A leucine stood out on the target, a bacterial gene transfer agent family protein: it lay in a hydrophobic patch between two helices, where the second and third helices of an 86-residue minibinder came to rest. Every structure here was computed, and each outcome reflects how a structure prediction model rated the interface, with nothing measured.

Target sequence: MANPLKGEIPLTLGSETYKCRLSIDALVRIEDELDKGILELATAIAEAKVRIRTLIVVLRHALRGGGNDFDDKKVGSIIQDVGIVIASTEVAKLLAATLTDNDSEEEVDKKKVVA

Starting binder: SDEEEELEELERRLRRVREELDELREELEKHKGGSSVAKELRSLISAISYRIGKFSGLSIEQKKIEIEIIEANLEFLKKVIKIILN

This is the structural model for those sequences.
């Protein structure tokens, strides 16, 4: 299912487990869409002040990276099912996983942006 | 009892987070950056510290959930600091 060597992360939301992936390119797109830096987003999560829209945007990109082409309505319904606290926790885990030591190969991901 | 063991486990995890956060705070202070990134990192450290400070007032069920997000935030902070300092 999810392969950590590919940067894929299993995301359990309710009774379902989804394959997710947040590349550095996806993080840049999230920052552009929200007009907020990723550190600002992490701080908002830590302060328990994150907006539901922020969770939807991050999860949509992560789910899409794992092969799930969900729109915001679908992602929002998933968040409603699990609750904001659990959804926030999973987003925090996704952000942390994207910047693993294996992500010292972020330069390799930058080369793949052309593709 | 099982509940007492769970609580001890949660407290051990929280102590580890607190210790690591203190180390990261000291590491950041050594670099004396006035940059916007350093300011944002200090904000994240403060936010995590605040969550840790409220931990003791939570029910055991709330603690089980809260420790996960505290640890995830710490891991994110560690990775960002590693990137910046390297």
């Amino acid at each position: 299912m999810a392969n950590p060597l590919k940067g894929e992360i299993p995301l359990t939301l309710g009774s379902e487990t989804y394959k997710c992936r947040l590349s550095i390119d996806a993080l840049v797109r999230i920052e552009d869409e929200l007009d907020k830096g990723i550190l600002e987003l992490a701080t908002a999560i830590a302060e328990a002040k994150v907006r539901i829209r922020t969770l939807i945007v991050v999860l949509r990109h992560a789910l899409r990276g794992g092969g799930n082409d969900f729109d915001d309505k679908k992602v929002g319904s998933i968040i409603q099912d699990v609750g904001i606290v659990i959804a926030s926790t999973e987003v925090a885990k996704l952000l942390a996983a994207t910047l693993t030591d294996n992500d010292s190969e972020e330069e390799v991901d930058k080369k793949k942006v052309v593709a | 009892s099982d509940e007492e063991e769970e609580l001890e486990e949660l407290e051990r995890r929280l102590r580890r987070v607190r210790e690591e956060l203190d180390e990261l705070r000291e590491e950041l202070e050594k670099h004396k950056g006035g940059s916007s990134v350093a300011k944002e990192l200090r904000s994240l450290i403060s936010a995590i510290s605040y969550r840790i400070g409220k931990f003791s007032g939570l029910s055991i069920e709330q603690k089980k959930i809260e420790i996960e997000i505290i640890e995830a935030n710490l891991e994110f902070l560690k990775k960002v600091i590693k990137i910046i300092l390297n």

At the start, the binder's second helix ran past that leucine, target L39, and on to target A42 and A46. Its third helix lay against the target surface from S88 to T100. Each variant was made from the best design so far and compared with it.

F76K was predicted to be severely damaging. Binder F76, on the third helix, had nestled among target I38, L39, A42, L95, A96 and L99, and with lysine there the binder could not be placed reliably. Burying a charge among those nonpolar side chains was probably too costly.

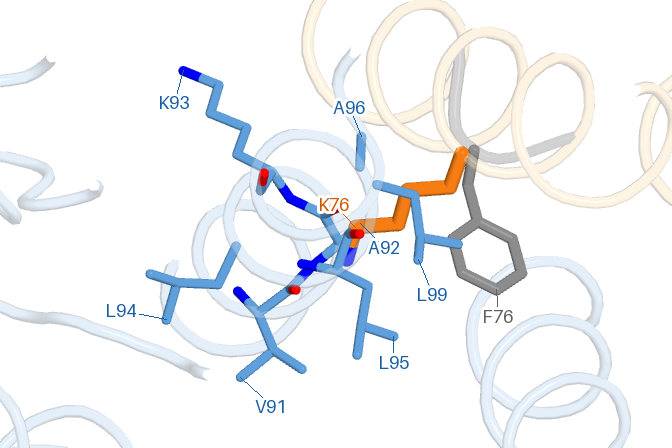
F76K overlaid on the earlier pose, with the old side chain gray, the new one orange and target residues, including A92, L95, A96 and L99, blue. Only one of the repeated predictions is pictured each time, with dashes for its possible hydrogen bonds; the text counts only contacts that most of the models share.

N73Y ranked far worse. The asparagine, a turn away on the same binder helix, had rested against target A46, whereas the tyrosine variant had no convincing binding mode. The ring may have been too large for so close an approach.

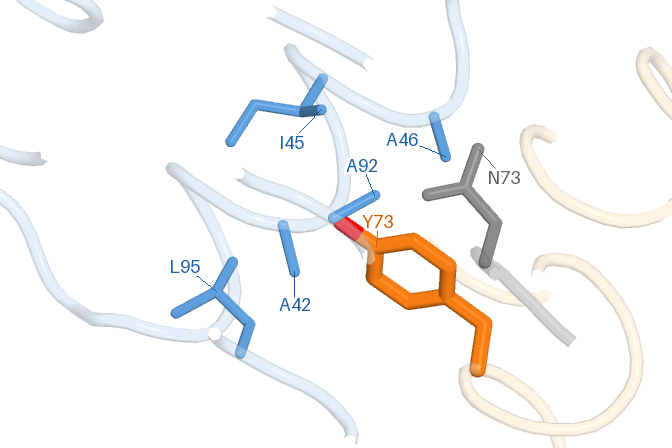
N73Y beside target A42, I45, A46, A92 and L95.

S43Q+A47S, on the second helix, underperformed badly in silico. Binder S43 had only grazed target T43, while binder A47 sat against target A46 and E47. No dependable complex emerged. Both mutations added bulk, which suggested crowding, although either could have been responsible.

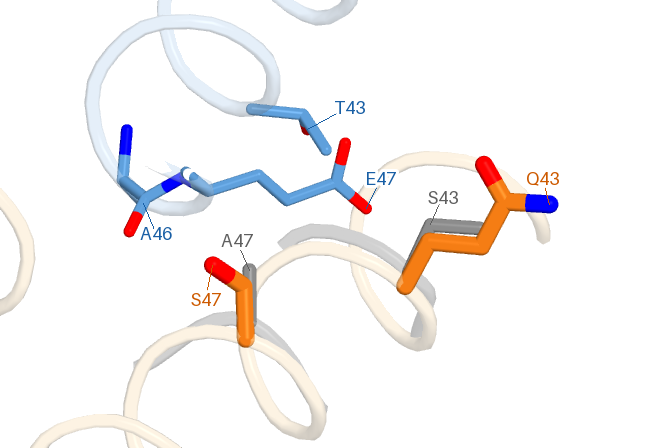
S43Q+A47S overlaid on the earlier pose, with target T43, A46 and E47.

I69R+K79L was predicted to destabilize the complex greatly. On the third helix, binder I69 had covered target I45, S88 and T89, and binder K79 had lain along target L99 and T100 while hydrogen bonding to the backbone of A96. The variant's placement was uncertain. A charge replacing nonpolar packing and the loss of a hydrogen bond donor were both plausible causes.

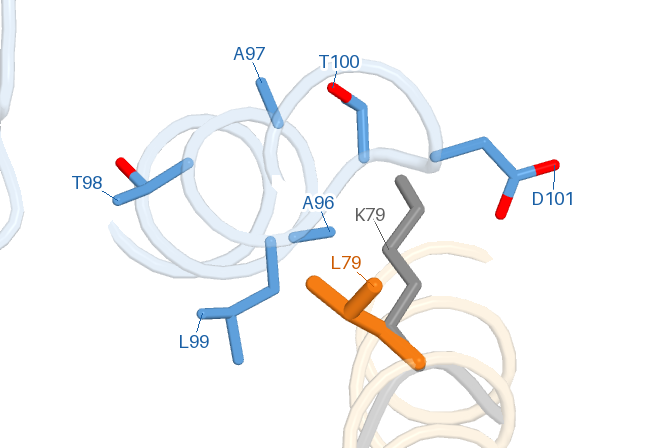
K79L overlaid on the earlier pose, near target A96, L99 and T100.

E40D was predicted to be harmless, but brought no gain and was not kept. Either acid at this second-helix position touched target L39, so the extra methylene of glutamate apparently mattered little.

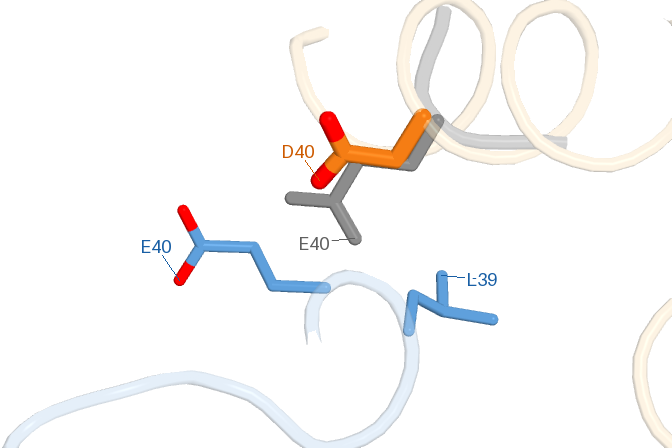
Binder mutation E40D with target L39 and the target's own E40.

L41D+F76I ranked far worse. Binder L41, on the second helix, had leaned on target L39, next to the hollow occupied by binder F76, and the variant found no reliable docking. A carboxylate beside leucine and a smaller, branched residue in the hollow could each have weakened the hydrophobic contact.

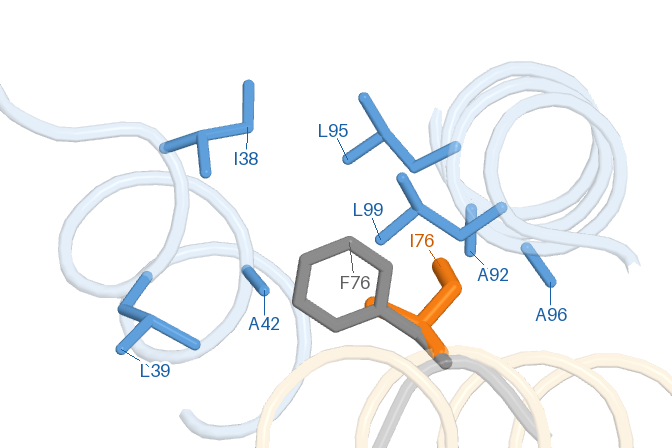
F76I overlaid on the earlier pose, among target I38, L39, A42, L95, A96 and L99.

K79R+V80A outperformed the starting design by a wide margin in silico and became the best design so far. Binder R79 kept the lysine's contacts and added a hydrogen bond to target T100. Binder V80 had pressed on target L39, whereas alanine only brushed L39 and L99. Elsewhere, binder E75 gained contact with target A96 and binder I83 with target L99, while binder E68 stopped packing against target K93. The third helix may have settled differently, but neither mutation could be credited alone.

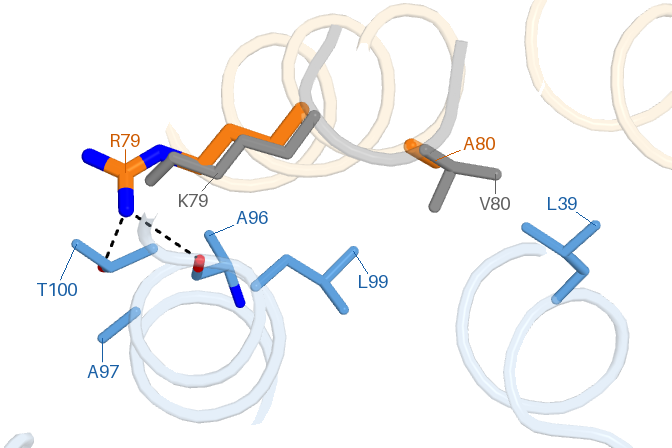
K79R+V80A with target L39, A96, L99 and T100.

I65L+F76V was predicted to be harmful. At binder position 65, earlier in the third helix, both side chains merely skimmed the target near V85. Valine at position 76 still met target A42, L95 and A96 but no longer reached I38, L39 or L99. An underfilled hollow seemed the likelier cause, though the mutations were not tested separately.

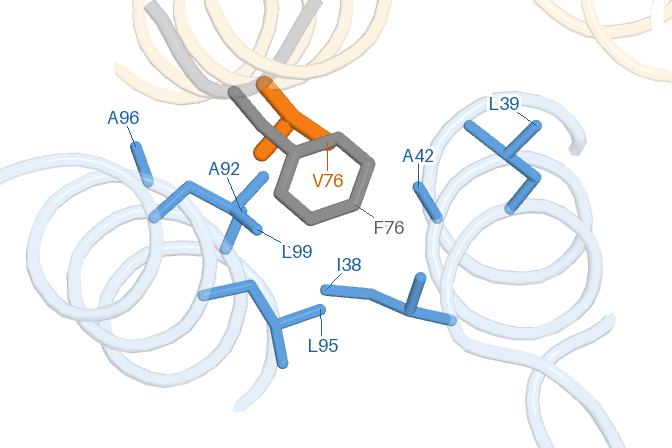
F76V among target I38, L39, A42, L95, A96 and L99.

N73L was predicted to be advantageous and was carried forward. Leucine retained the contact with target A46 and also reached target A92, spanning the two target helices. A moderately sized nonpolar side chain probably suited these alanines better than either the polar asparagine or the bulky tyrosine.

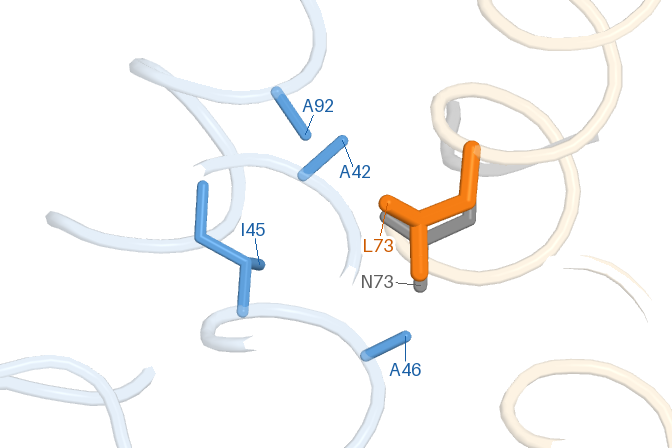
N73L with target A42, I45, A46 and A92.

E23K ranked about the same and was left behind. Neither side chain at this position on the binder's first helix made steady contact with the target, which presumably explained why even a charge reversal was tolerated.

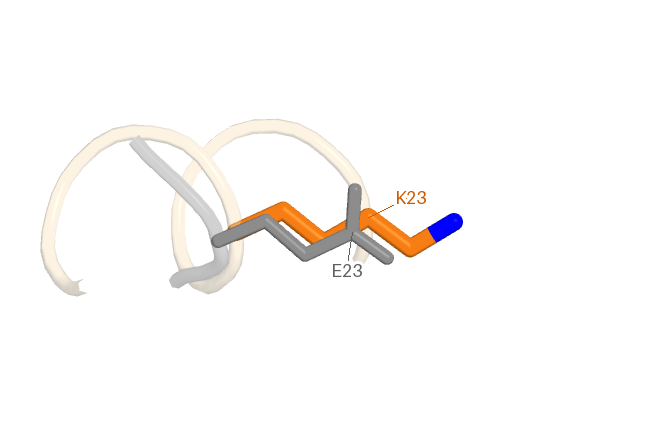
E23K, with no target residue close enough to draw.

A80L+I83L underperformed in silico. Near the end of the third helix, binder L80 packed against target L39 and L99, but position 83 nearly lost its hold on L99. Binder L44 also gained contact with target L39, and binder L73 with target A42. The added contacts did not account for the decline, which might have come from the bulk at 80 or the altered branching at 83.

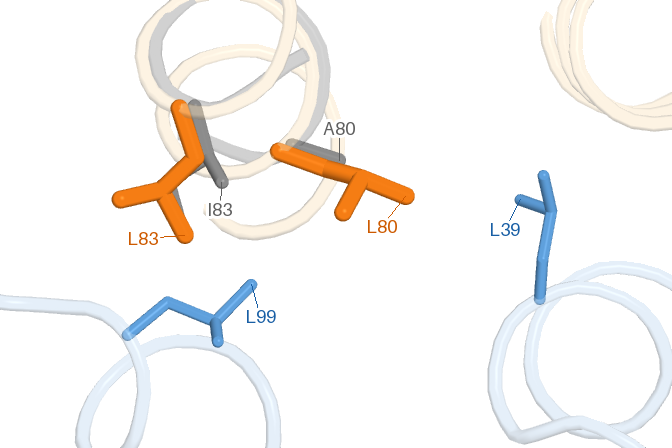
A80L+I83L beside target L39 and L99.

D22N was predicted to be tolerated, leaving the best design so far unchanged. It removed a negative charge from the first helix, at a position that had no lasting contact with the target before or after.

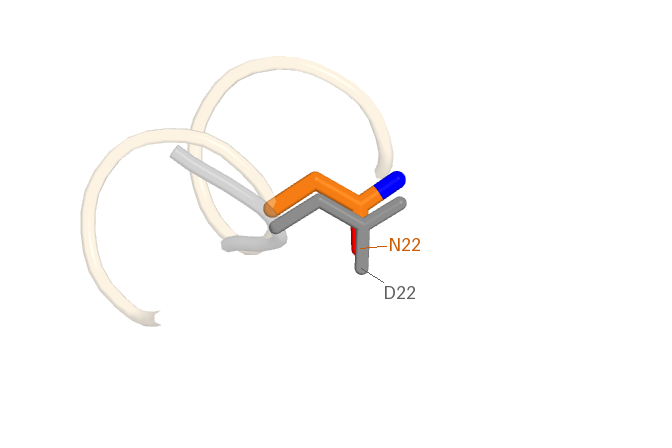
D22N, with no target residue near enough to show.

L44S+R51H was predicted to be very harmful. On the second helix, binder L44 had covered target A42 and T43, and binder R51 had lain against target A46 and hydrogen bonded to its backbone. The variant gave no trustworthy arrangement of the two chains. Serine offers little nonpolar surface and histidine lacks arginine's reach, so either might have loosened this helix from the target.

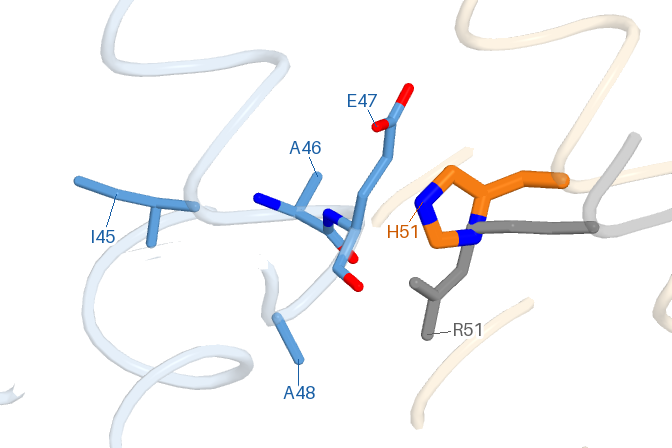
R51H near target I45, A46, E47 and A48.

L73Y+I83M ranked far worse. Binder L73 had bridged target A46 and A92, and binder I83 had rested on target L99, but the mutated binder could not be positioned with confidence. Tyrosine at 73 had already fared badly alone, making crowding there the leading suspect and leaving the methionine's effect unknown.

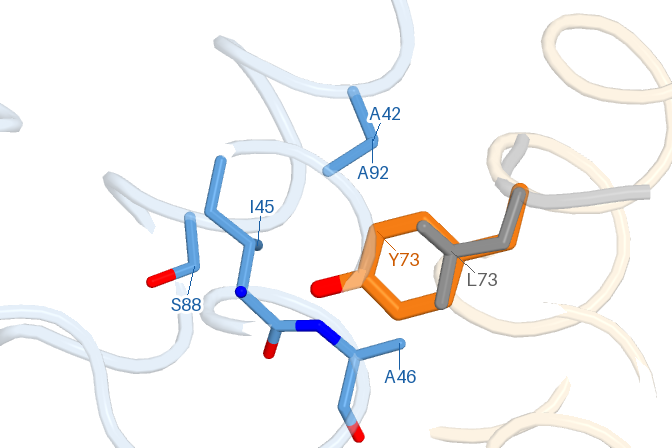
L73Y with target A42, I45, A46, S88 and A92.

A72M was predicted to destabilize the complex severely. Binder A72 had sat against target A92 and K93. Methionine kept both and reached target A96, but binder I69 lost target S88 and binder L73 lost target A92. The longer side chain probably acted as a wedge where alanine had let the third helix lie close.

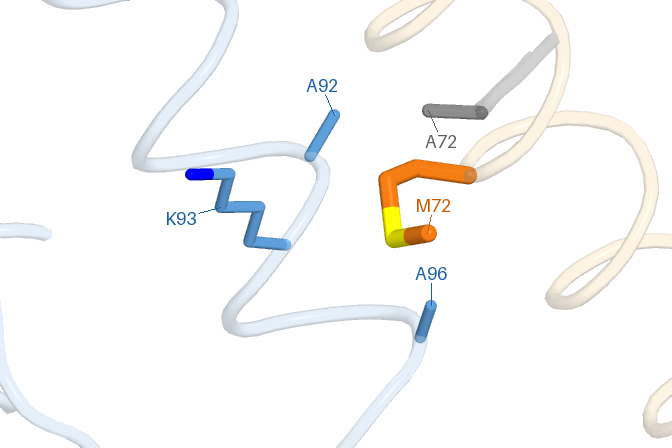
A72M against target A92, K93 and A96.

E68D was predicted to be harmless and was not adopted. Binder E68 had formed a salt bridge with target K93, whereas the shorter aspartate only grazed target T89. That ion pair, at the rim of the interface, apparently contributed little.

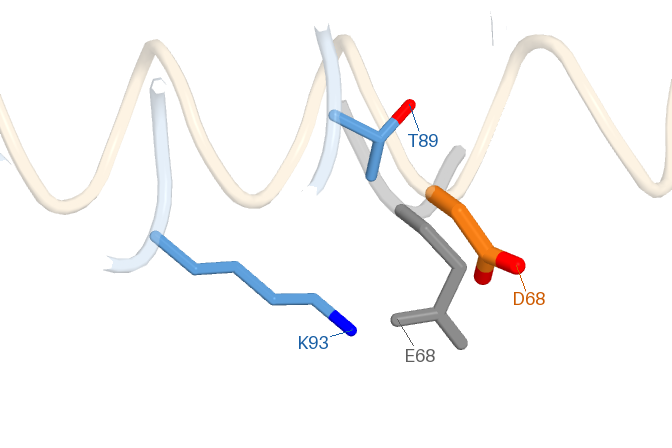
E68D near target T89 and K93.

R51N ranked worse. Asparagine still hydrogen bonded to the backbone of target A46 but no longer packed against that residue. New contacts, from binder A47 to target E47 and binder L73 to target A42, did not compensate. Arginine's long side chain thus seemed to supply useful packing as well as a donor.

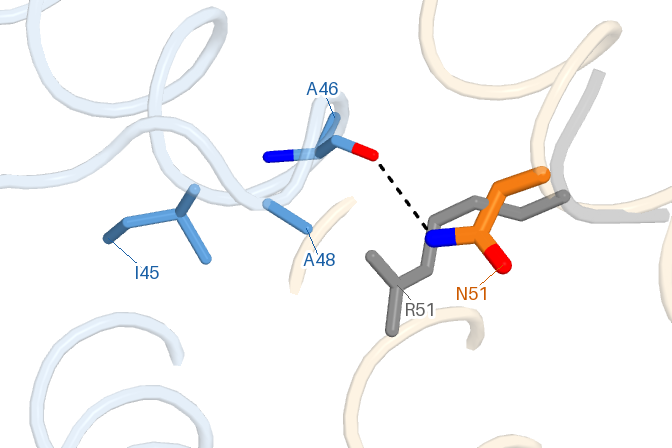
R51N beside target I45, A46 and A48.

I69M+R79S was predicted to be helpful and was kept. Binder M69 covered target I45, S88 and T89, as isoleucine had. In the best design so far, binder R79 had packed on target L99 and T100 without its earlier hydrogen bonds; serine kept L99 and made a hydrogen bond to T100. Meanwhile, binder L73 lost target A92, binder E75 lost target A96, and binder E68 came near the like charge of target E90. Methionine's flexibility or serine's hydrogen bond may have helped, but these mixed changes gave no clear explanation.

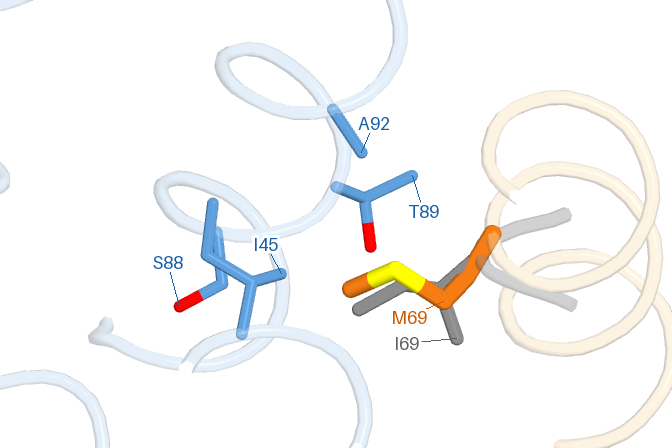
I69M with target I45, S88, T89 and A92.

That variant was the best overall. It differed from the start by I69M+N73L+K79S+V80A, ranked far better, and had a confidently predicted interface, which also included a salt bridge from binder K82 to target D103 and packing of binder I84 on target L39.

Final binder: SDEEEELEELERRLRRVREELDELREELEKHKGGSSVAKELRSLISAISYRIGKFSGLSIEQKKIEIEMIEALLEFLKSAIKIILN

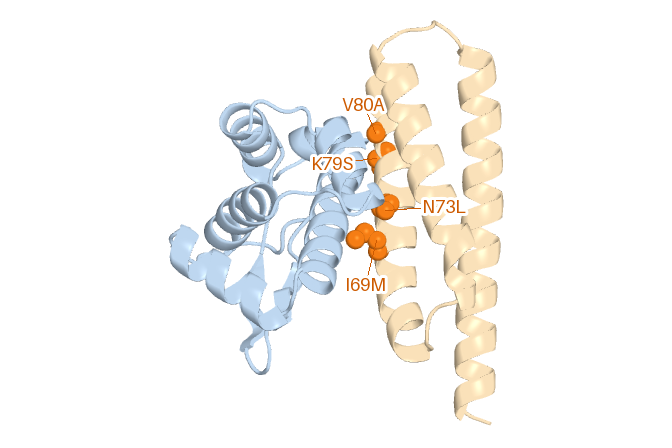
The whole final complex, with the target pale blue, the binder pale orange and the side chains that differ from the start as orange spheres.

Taken together, the predictions favored a binder that laid a close-fitting, largely nonpolar face across the two target helices. At its center they preferred phenylalanine at binder position 76, filling the hollow lined by target I38, L39, A42, L95, A96 and L99. Around it they favored a small alanine at 72, a medium-sized hydrophobic leucine at 73 facing target A46, and methionine or isoleucine at 69 over target I45. The better designs also combined alanine at 80 with a residue at 79 able to hydrogen bond to target T100, although 69, 79 and 80 were only ever changed in double mutants. On the binder's second helix, the predictions favored arginine at 51 against target A46 and, less directly, keeping L41, L44 and A47.

What the predictions disfavored was a charge at 76 and large side chains at 72 or 73. The double mutants also cautioned against shrinking 76, putting charge at 41 or 69, and adding bulk at 43, 47 or 80. The length of the binder's acidic side chains at 40 and 68, and the charge at 22 and 23, made little difference to predicted binding.